Mutating a minibinder against a phage tail assembly protein

The target is a phage tail assembly protein from Alteromonadales, possibly one domain of it: MNQKNTSLITMVRAAVELDYPIKRGDKEIKTIELRKPRAGEMRGLSLTDVLQMEFNALNRLLPRITNPALTEAEIMNLDPADLLQIGSEVTSFLLSKKMRGEMNEDVYQSS

The starting minibinder is: SEKKKKKFKKILLRQISINLYLFDKEIEEEAKKPSIKDPEKKERILREAKEVVKQIKVVYEKAKNTDDIDELRELLAEFIELDEEYRELMKQLQ

The predicted pose of the binder on its target:
Amino acid sequence: MNQKNTSLITMVRAAVELDYPIKRGDKEIKTIELRKPRAGEMRGLSLTDVLQMEFNALNRLLPRITNPALTEAEIMNLDPADLLQIGSEVTSFLLSKKMRGEMNEDVYQSS
Amino acid sequence: SEKKKKKFKKILLRQISINLYLFDKEIEEEAKKPSIKDPEKKERILREAKEVVKQIKVVYEKAKNTDDIDELRELLAEFIELDEEYRELMKQLQ
């Protein structure tokens, strides 16, 4: 069960464990699954805004691609470190080979 | 844990790099456009935007040189503020 789901992260899905779980009544959301956005989920959004983690862009995108689907209110209240981790997975789905090459001499790819 | 701290640092550095790359490109593209309305204001705004980018580069260097998770979280907060300052400046060009 679990190991096959982990191996799918490198294709079109990723999982993020929150440092600060989201509370929904008696339940807590500790892990968010993200999927690679399709063209429909990018509608109305700028790719560059999403890649830059512009908050309004992320606030509109994340409900469309998270499981469980996060509300805009929940996204607004995320710890900044959790939002950074989530946004990192989104940029991993969307960053083009050209952009990676143009940034390649910086340290973000060093390991 | 050490593994979580190294991952956080890597993610932070990567995101700052992405924003720096995109901001540099945006400034370059705006500088190429003809100054139709107020060229003196545009020149001032782009100069101020470049200064904010320089400050973001300082944050990047500080983040590279620490493994302290509390310092890295403070640098994330500083990056967020500078990112917002850059966006507010660029809105004035629109």

Every structure and binding outcome here comes from computation, with no experimental measurement behind it.

1. In the starting binder, F23 in the first helix rests against target Q52, and I80 in the third helix only grazes target P80. Is binding lost with F23->Y/I80->F? No, it is predicted to improve, and this mutant becomes the reference. Y23 keeps the Q52 contact, F80 reaches target M53, and binder E26 gains a hydrogen bond to Q52, while binder I11 and I18 lose touch with target S88 and L51, respectively. The larger ring at 80 plausibly fills hydrophobic space that isoleucine leaves open, though neither mutation is tested alone.

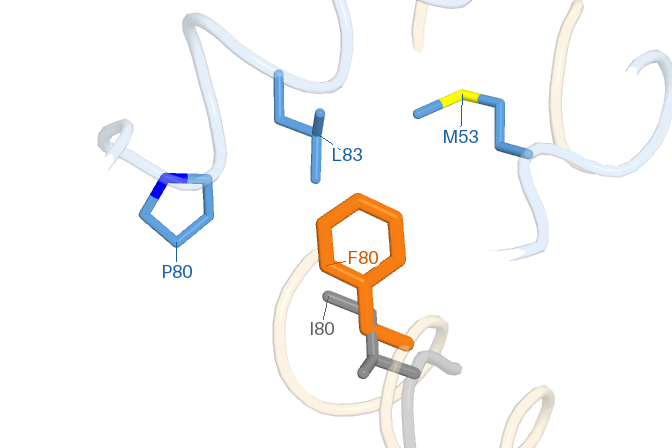
I80->F beside target M53, P80 and L83, with the old side chain in gray, the new one in orange and target residues in blue. These views use one predicted model apiece and draw its polar contacts as dashes; the text goes by what most predictions agree on, which may be fewer bonds.

2. Binder Q15, in the first helix, lies against target M53 and L84 and hydrogen-bonds to T91 and the backbone of L51. Does Q15->G make the binder bind better? No, it is predicted to bind far worse than the reference. Glycine just brushes M53, and binder F80 loses its own contact there. Removing the side chain takes away both hydrogen bonds and most of the packing, and glycine may also weaken the helix.

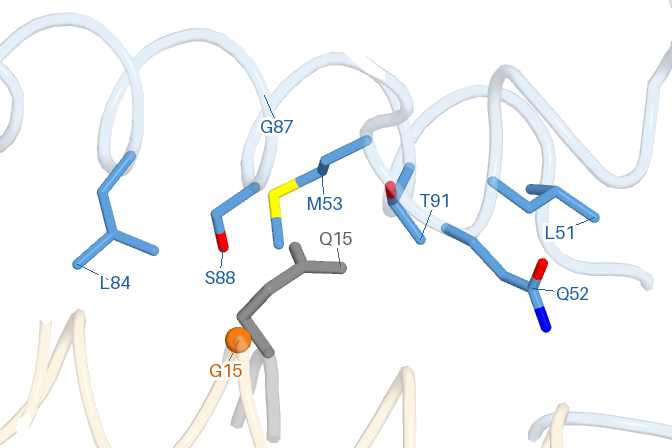
Q15->G with target L51, M53, L84 and T91 among the surrounding residues.

3. Is Q15->L, which puts a hydrocarbon side chain in place of the amide bonded to target L51 and T91, a better binder than the reference? No, it is predicted to be a far poorer one. The modelled complex is too uncertain for its contacts to be read. Leucine is close to glutamine in size but its side chain cannot hydrogen-bond, which suggests that bulk alone is not enough here.

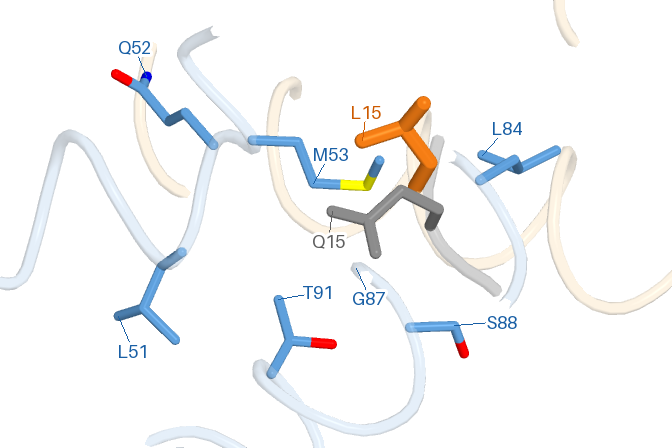
Q15->L shown near target L51, Q52, M53, L84 and T91.

4. Binder L76, in the third helix, sits against target P80 and L84. How does L76->F affect recognition of the target? Predicted recognition suffers, so L76 stays. The ring touches the same two residues, and binder I11 picks up target Q85, but binder F80 loses M53. The extra bulk probably disturbs neighbouring packing in a spot that leucine already fills.

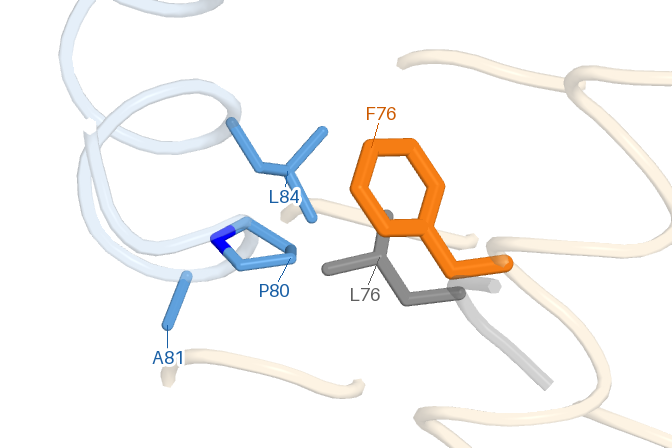
L76->F next to target P80, A81 and L84.

5. Binder R87, in the third helix, forms a salt bridge with target D49, hydrogen-bonds to Q52 and leans on Q52 and E54. True or false: R87->F would boost affinity? True, predicted affinity goes up, and this mutant is the new reference, carrying F23->Y/I80->F forward. F87 lies against D49, Q52 and E54, and binder F80 gains target L84. Exposed salt bridges compete with water and often contribute little, so a ring covering the carbon portions of these side chains, together with closer packing at F80, may more than repay the loss.

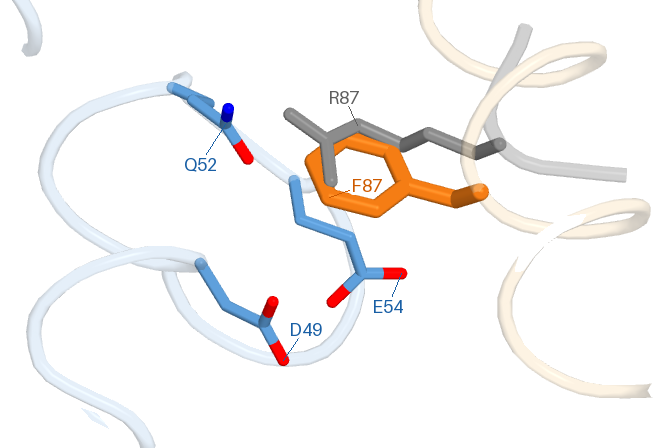
R87->F with target D49, Q52 and E54.

6. Binder D24, in the first helix, only skims target Y108. Up, down or flat: binding after D24->N? Flat, by prediction, and the reference is kept. N24 makes no lasting contact with the target, so the charge at this peripheral position seems to matter little.

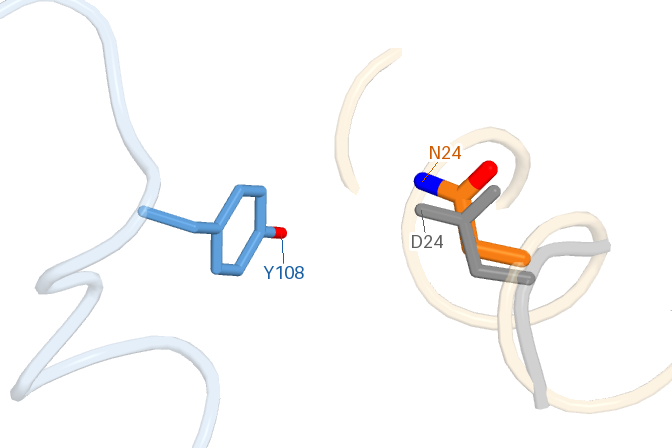
D24->N near target Y108.

7. Binder I36 lies in a loop with no regular target contact, and D24 has only its faint one with target Y108. Is binding lost with D24->N/I36->K? No, it is predicted to be preserved, and the reference stands. Neither new residue engages the target. Binder F87 slips off target Q52 at no apparent cost, so not every contact change matters.

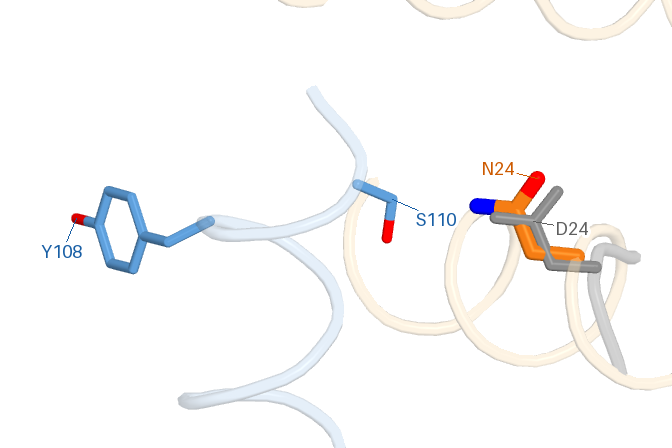
The D24->N mutation with target Y108 and S110.

8. In the first helix, binder I11 touches target L84, while Q15 touches M53 and L84 and bonds to L51 and T91. Does I11->A/Q15->L make the binder bind better? No, modelled binding is far worse than the reference's. A11 still meets L84, and L15 meets M53 and L84, but both hydrogen bonds are gone. Binder Y23 loses target Q52 and F80 loses M53 and P80; a new backbone hydrogen bond between binder K7 and target Q85, and a contact from binder I18 to target L51, do not compensate. Q15->L alone gives a similar drop, so this says little about A11.

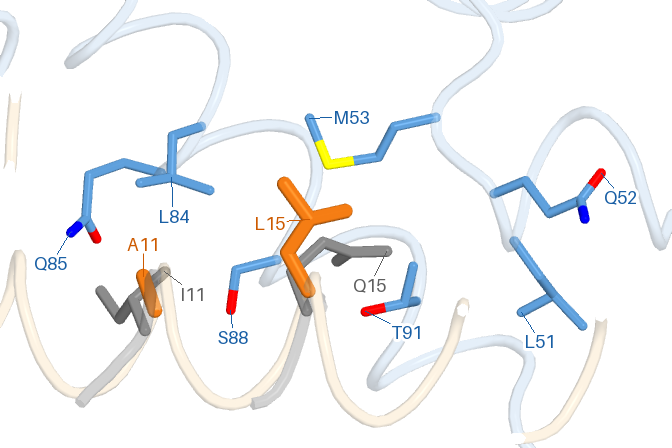
I11->A/Q15->L with target residues including L51, M53, L84, Q85 and T91.

9. Binder K64, in the second helix, has no persistent contact with the target. Is the K64->S mutant a better binder than the reference? No, they are predicted to be on par, and K64 is retained. Serine makes no contact either, which probably explains why shortening the side chain and removing its charge changes so little.

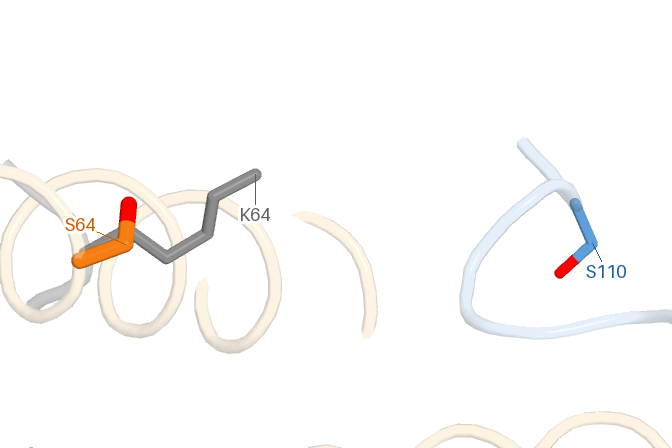
K64->S with target S110.

10. In the first helix, binder F8 rests on target A81 and L84, and L20 on target Y108. What does F8->W/L20->W do to recognition? Predicted recognition suffers badly, and both mutations are dropped. W8 keeps only A81, W20 holds no stable contact, and binder F80 loses target L83 and L84. Tryptophan may be too large for one or both sites, but the blame cannot be divided.

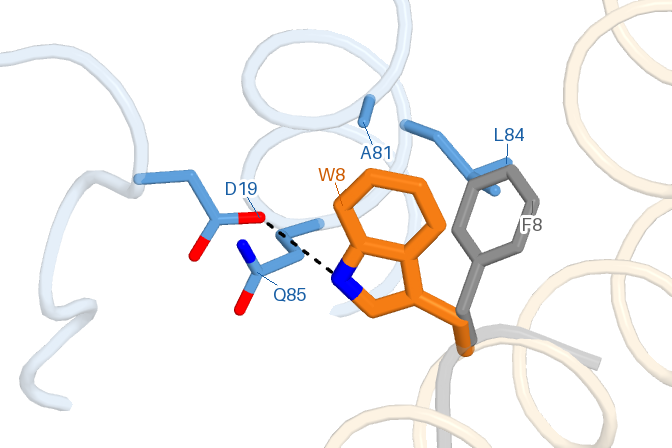
The F8->W mutation among target D19, A81, L84 and Q85.

11. Binder R14, in the first helix, hydrogen-bonds to target S92 but lies near the like-charged R100, while binder R73, in the third, forms a salt bridge with target D79. True or false: R14->Q/R73->I would boost affinity? False; predicted affinity goes down, so both arginines stay. Neither replacement keeps hold of the target. Any relief of repulsion from R100 seems to be outweighed by the lost polar interactions, though the two mutations are not separated.

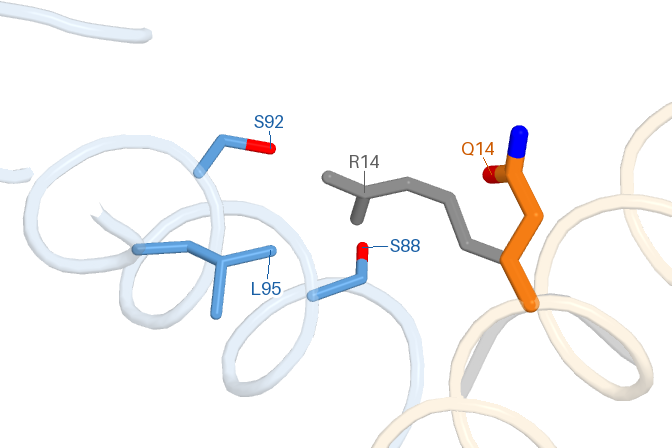
The R14->Q mutation near target S88, S92 and L95.

12. Binder K25, in the first helix, grazes target E102, and Q15 has its hydrogen bonds to target T91 and the L51 backbone. Up, down or flat: binding after Q15->E/K25->R? Down, in the prediction, leaving the reference unchanged. R25 only brushes target M99 and E102. E15 fits against M53, L84, S88 and T91 and hydrogen-bonds to the last two, but loses the L51 bond. Glutamate cannot donate a hydrogen to a backbone carbonyl, and its charge is costly to bury. That is the likelier cause, although K25->R may contribute.

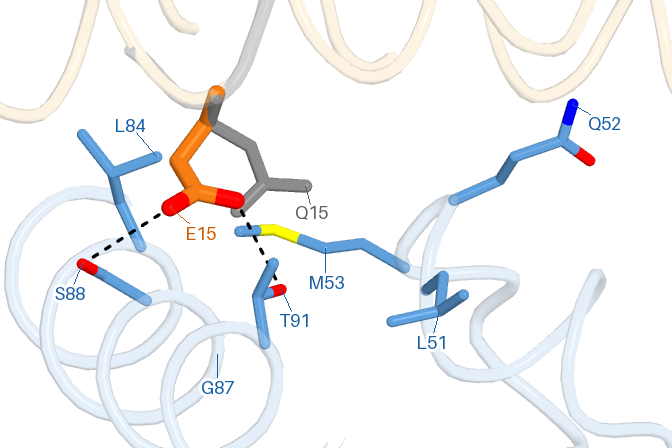
The Q15->E mutation with target L51, M53, L84, S88 and T91 among its neighbours.

13. In the current reference, binder E26 in the first helix makes only glancing contact with target T48 and Q52. Is binding lost with E26->K? No, it is expected to be preserved, and the reference stays. K26 does not settle against the target, while binder N19 gains a backbone hydrogen bond with Q52. Tolerance of a charge reversal suggests that position 26 contributes little.

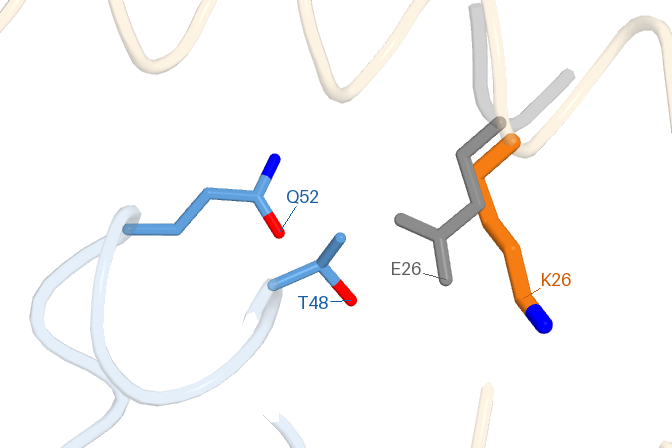
E26->K beside target T48 and Q52.

14. Binder K3 in the first helix and E71 in the third have no sustained target contacts. Does K3->A/E71->V make the binder bind better? No, computed binding stays about the same, and the pair is not adopted. A3 and V71 also stay clear of the target, so the added hydrophobic surface presumably has nothing to bind.

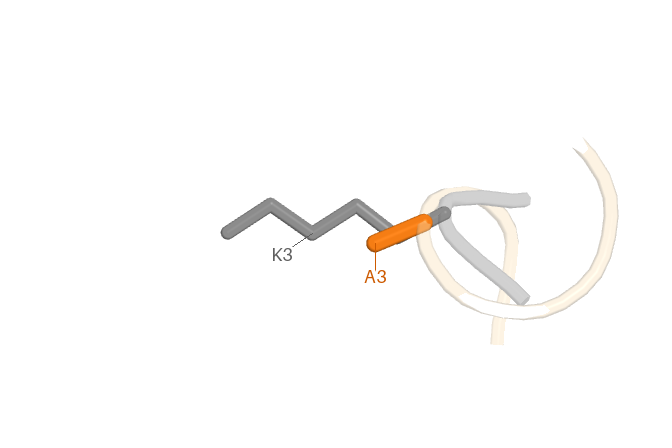
The K3->A mutation, with no target residue close enough to draw.

15. Binder R14 bonds to target S92 near R100, and binder F87 covers target D49, Q52 and E54. Is R14->E/F87->Q a better binder than the reference? No, they are predicted to be on par, so R14 and F87 remain. E14 has no consistent contact, while Q87 hydrogen-bonds to Q52 and touches E54. Both positions may be tolerant, or a gain at one may hide a loss at the other. Since R14 can be replaced here, R73->I becomes the likelier, though unproven, cause of the decline in mutant 11.

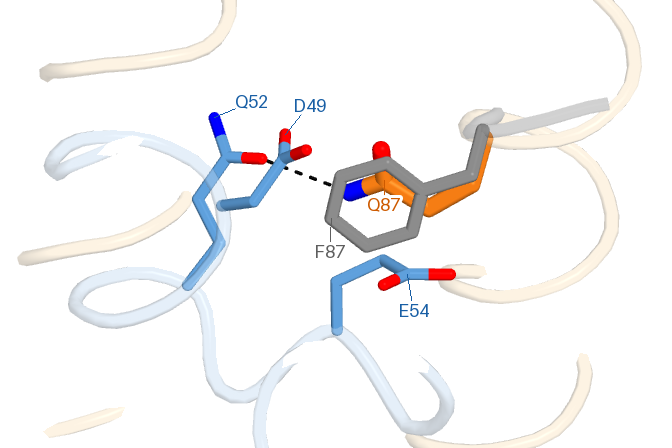
The F87->Q mutation with target D49, Q52 and E54.

16. Binder K7, in the first helix, lightly touches target Q85. How does K7->R affect recognition? It looks essentially the same in the prediction, and K7 is kept. R7 forms a hydrogen bond to Q85, but such a bond at the edge of an interface probably does little more than replace one to water.

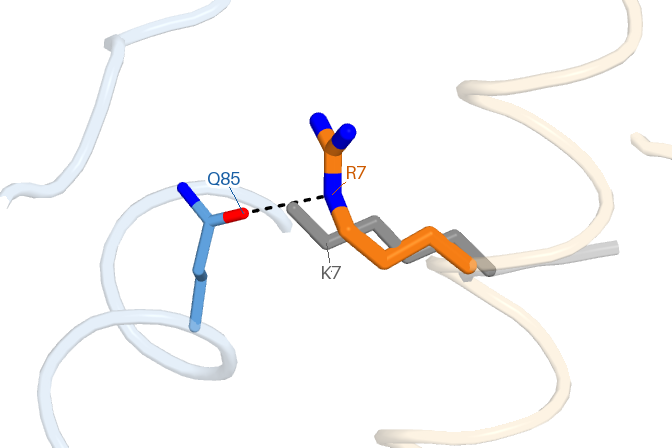
K7->R next to target Q85.

The best design overall is mutant 5, which carries F23->Y/I80->F/R87->F. It has a confidently modelled interface and is predicted to bind far better than the starting binder.

Its sequence is: SEKKKKKFKKILLRQISINLYLYDKEIEEEAKKPSIKDPEKKERILREAKEVVKQIKVVYEKAKNTDDIDELRELLAEFFELDEEYFELMKQLQ

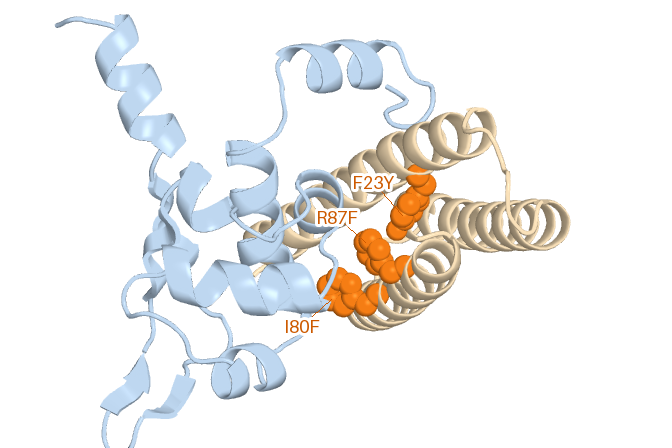
The whole final complex, with the target in pale blue, the binder in pale orange and the side chains that differ from the start as orange spheres.

Against this target, the predictions favor glutamine at binder position 15, where it can lie against target M53 and L84 while hydrogen-bonding to T91 and the L51 backbone. Every mutant with glycine, leucine or glutamate there fares worse. Around it they favor well-fitted hydrophobic side chains: binder F8, I11, L12, L76 and F80 all meet target L84, and F80 also reaches M53, P80 and L83. Extra bulk is best avoided at 76, as is the tryptophan pair at 8 and 20.

At binder position 87, the predictions prefer phenylalanine to arginine over target D49, Q52 and E54, though glutamine holds level when paired with R14->E. The salt bridge from binder R73 to target D79 looks worth keeping. Binder N19, L22 and Y23 around target Q52, and I18 and Y21 against target M103, extend the modelled interface, but their individual contributions are untested. The changes tried at binder positions 3, 7, 24, 26, 36, 64 and 71, on the rim or away from the target, bring no predicted gain.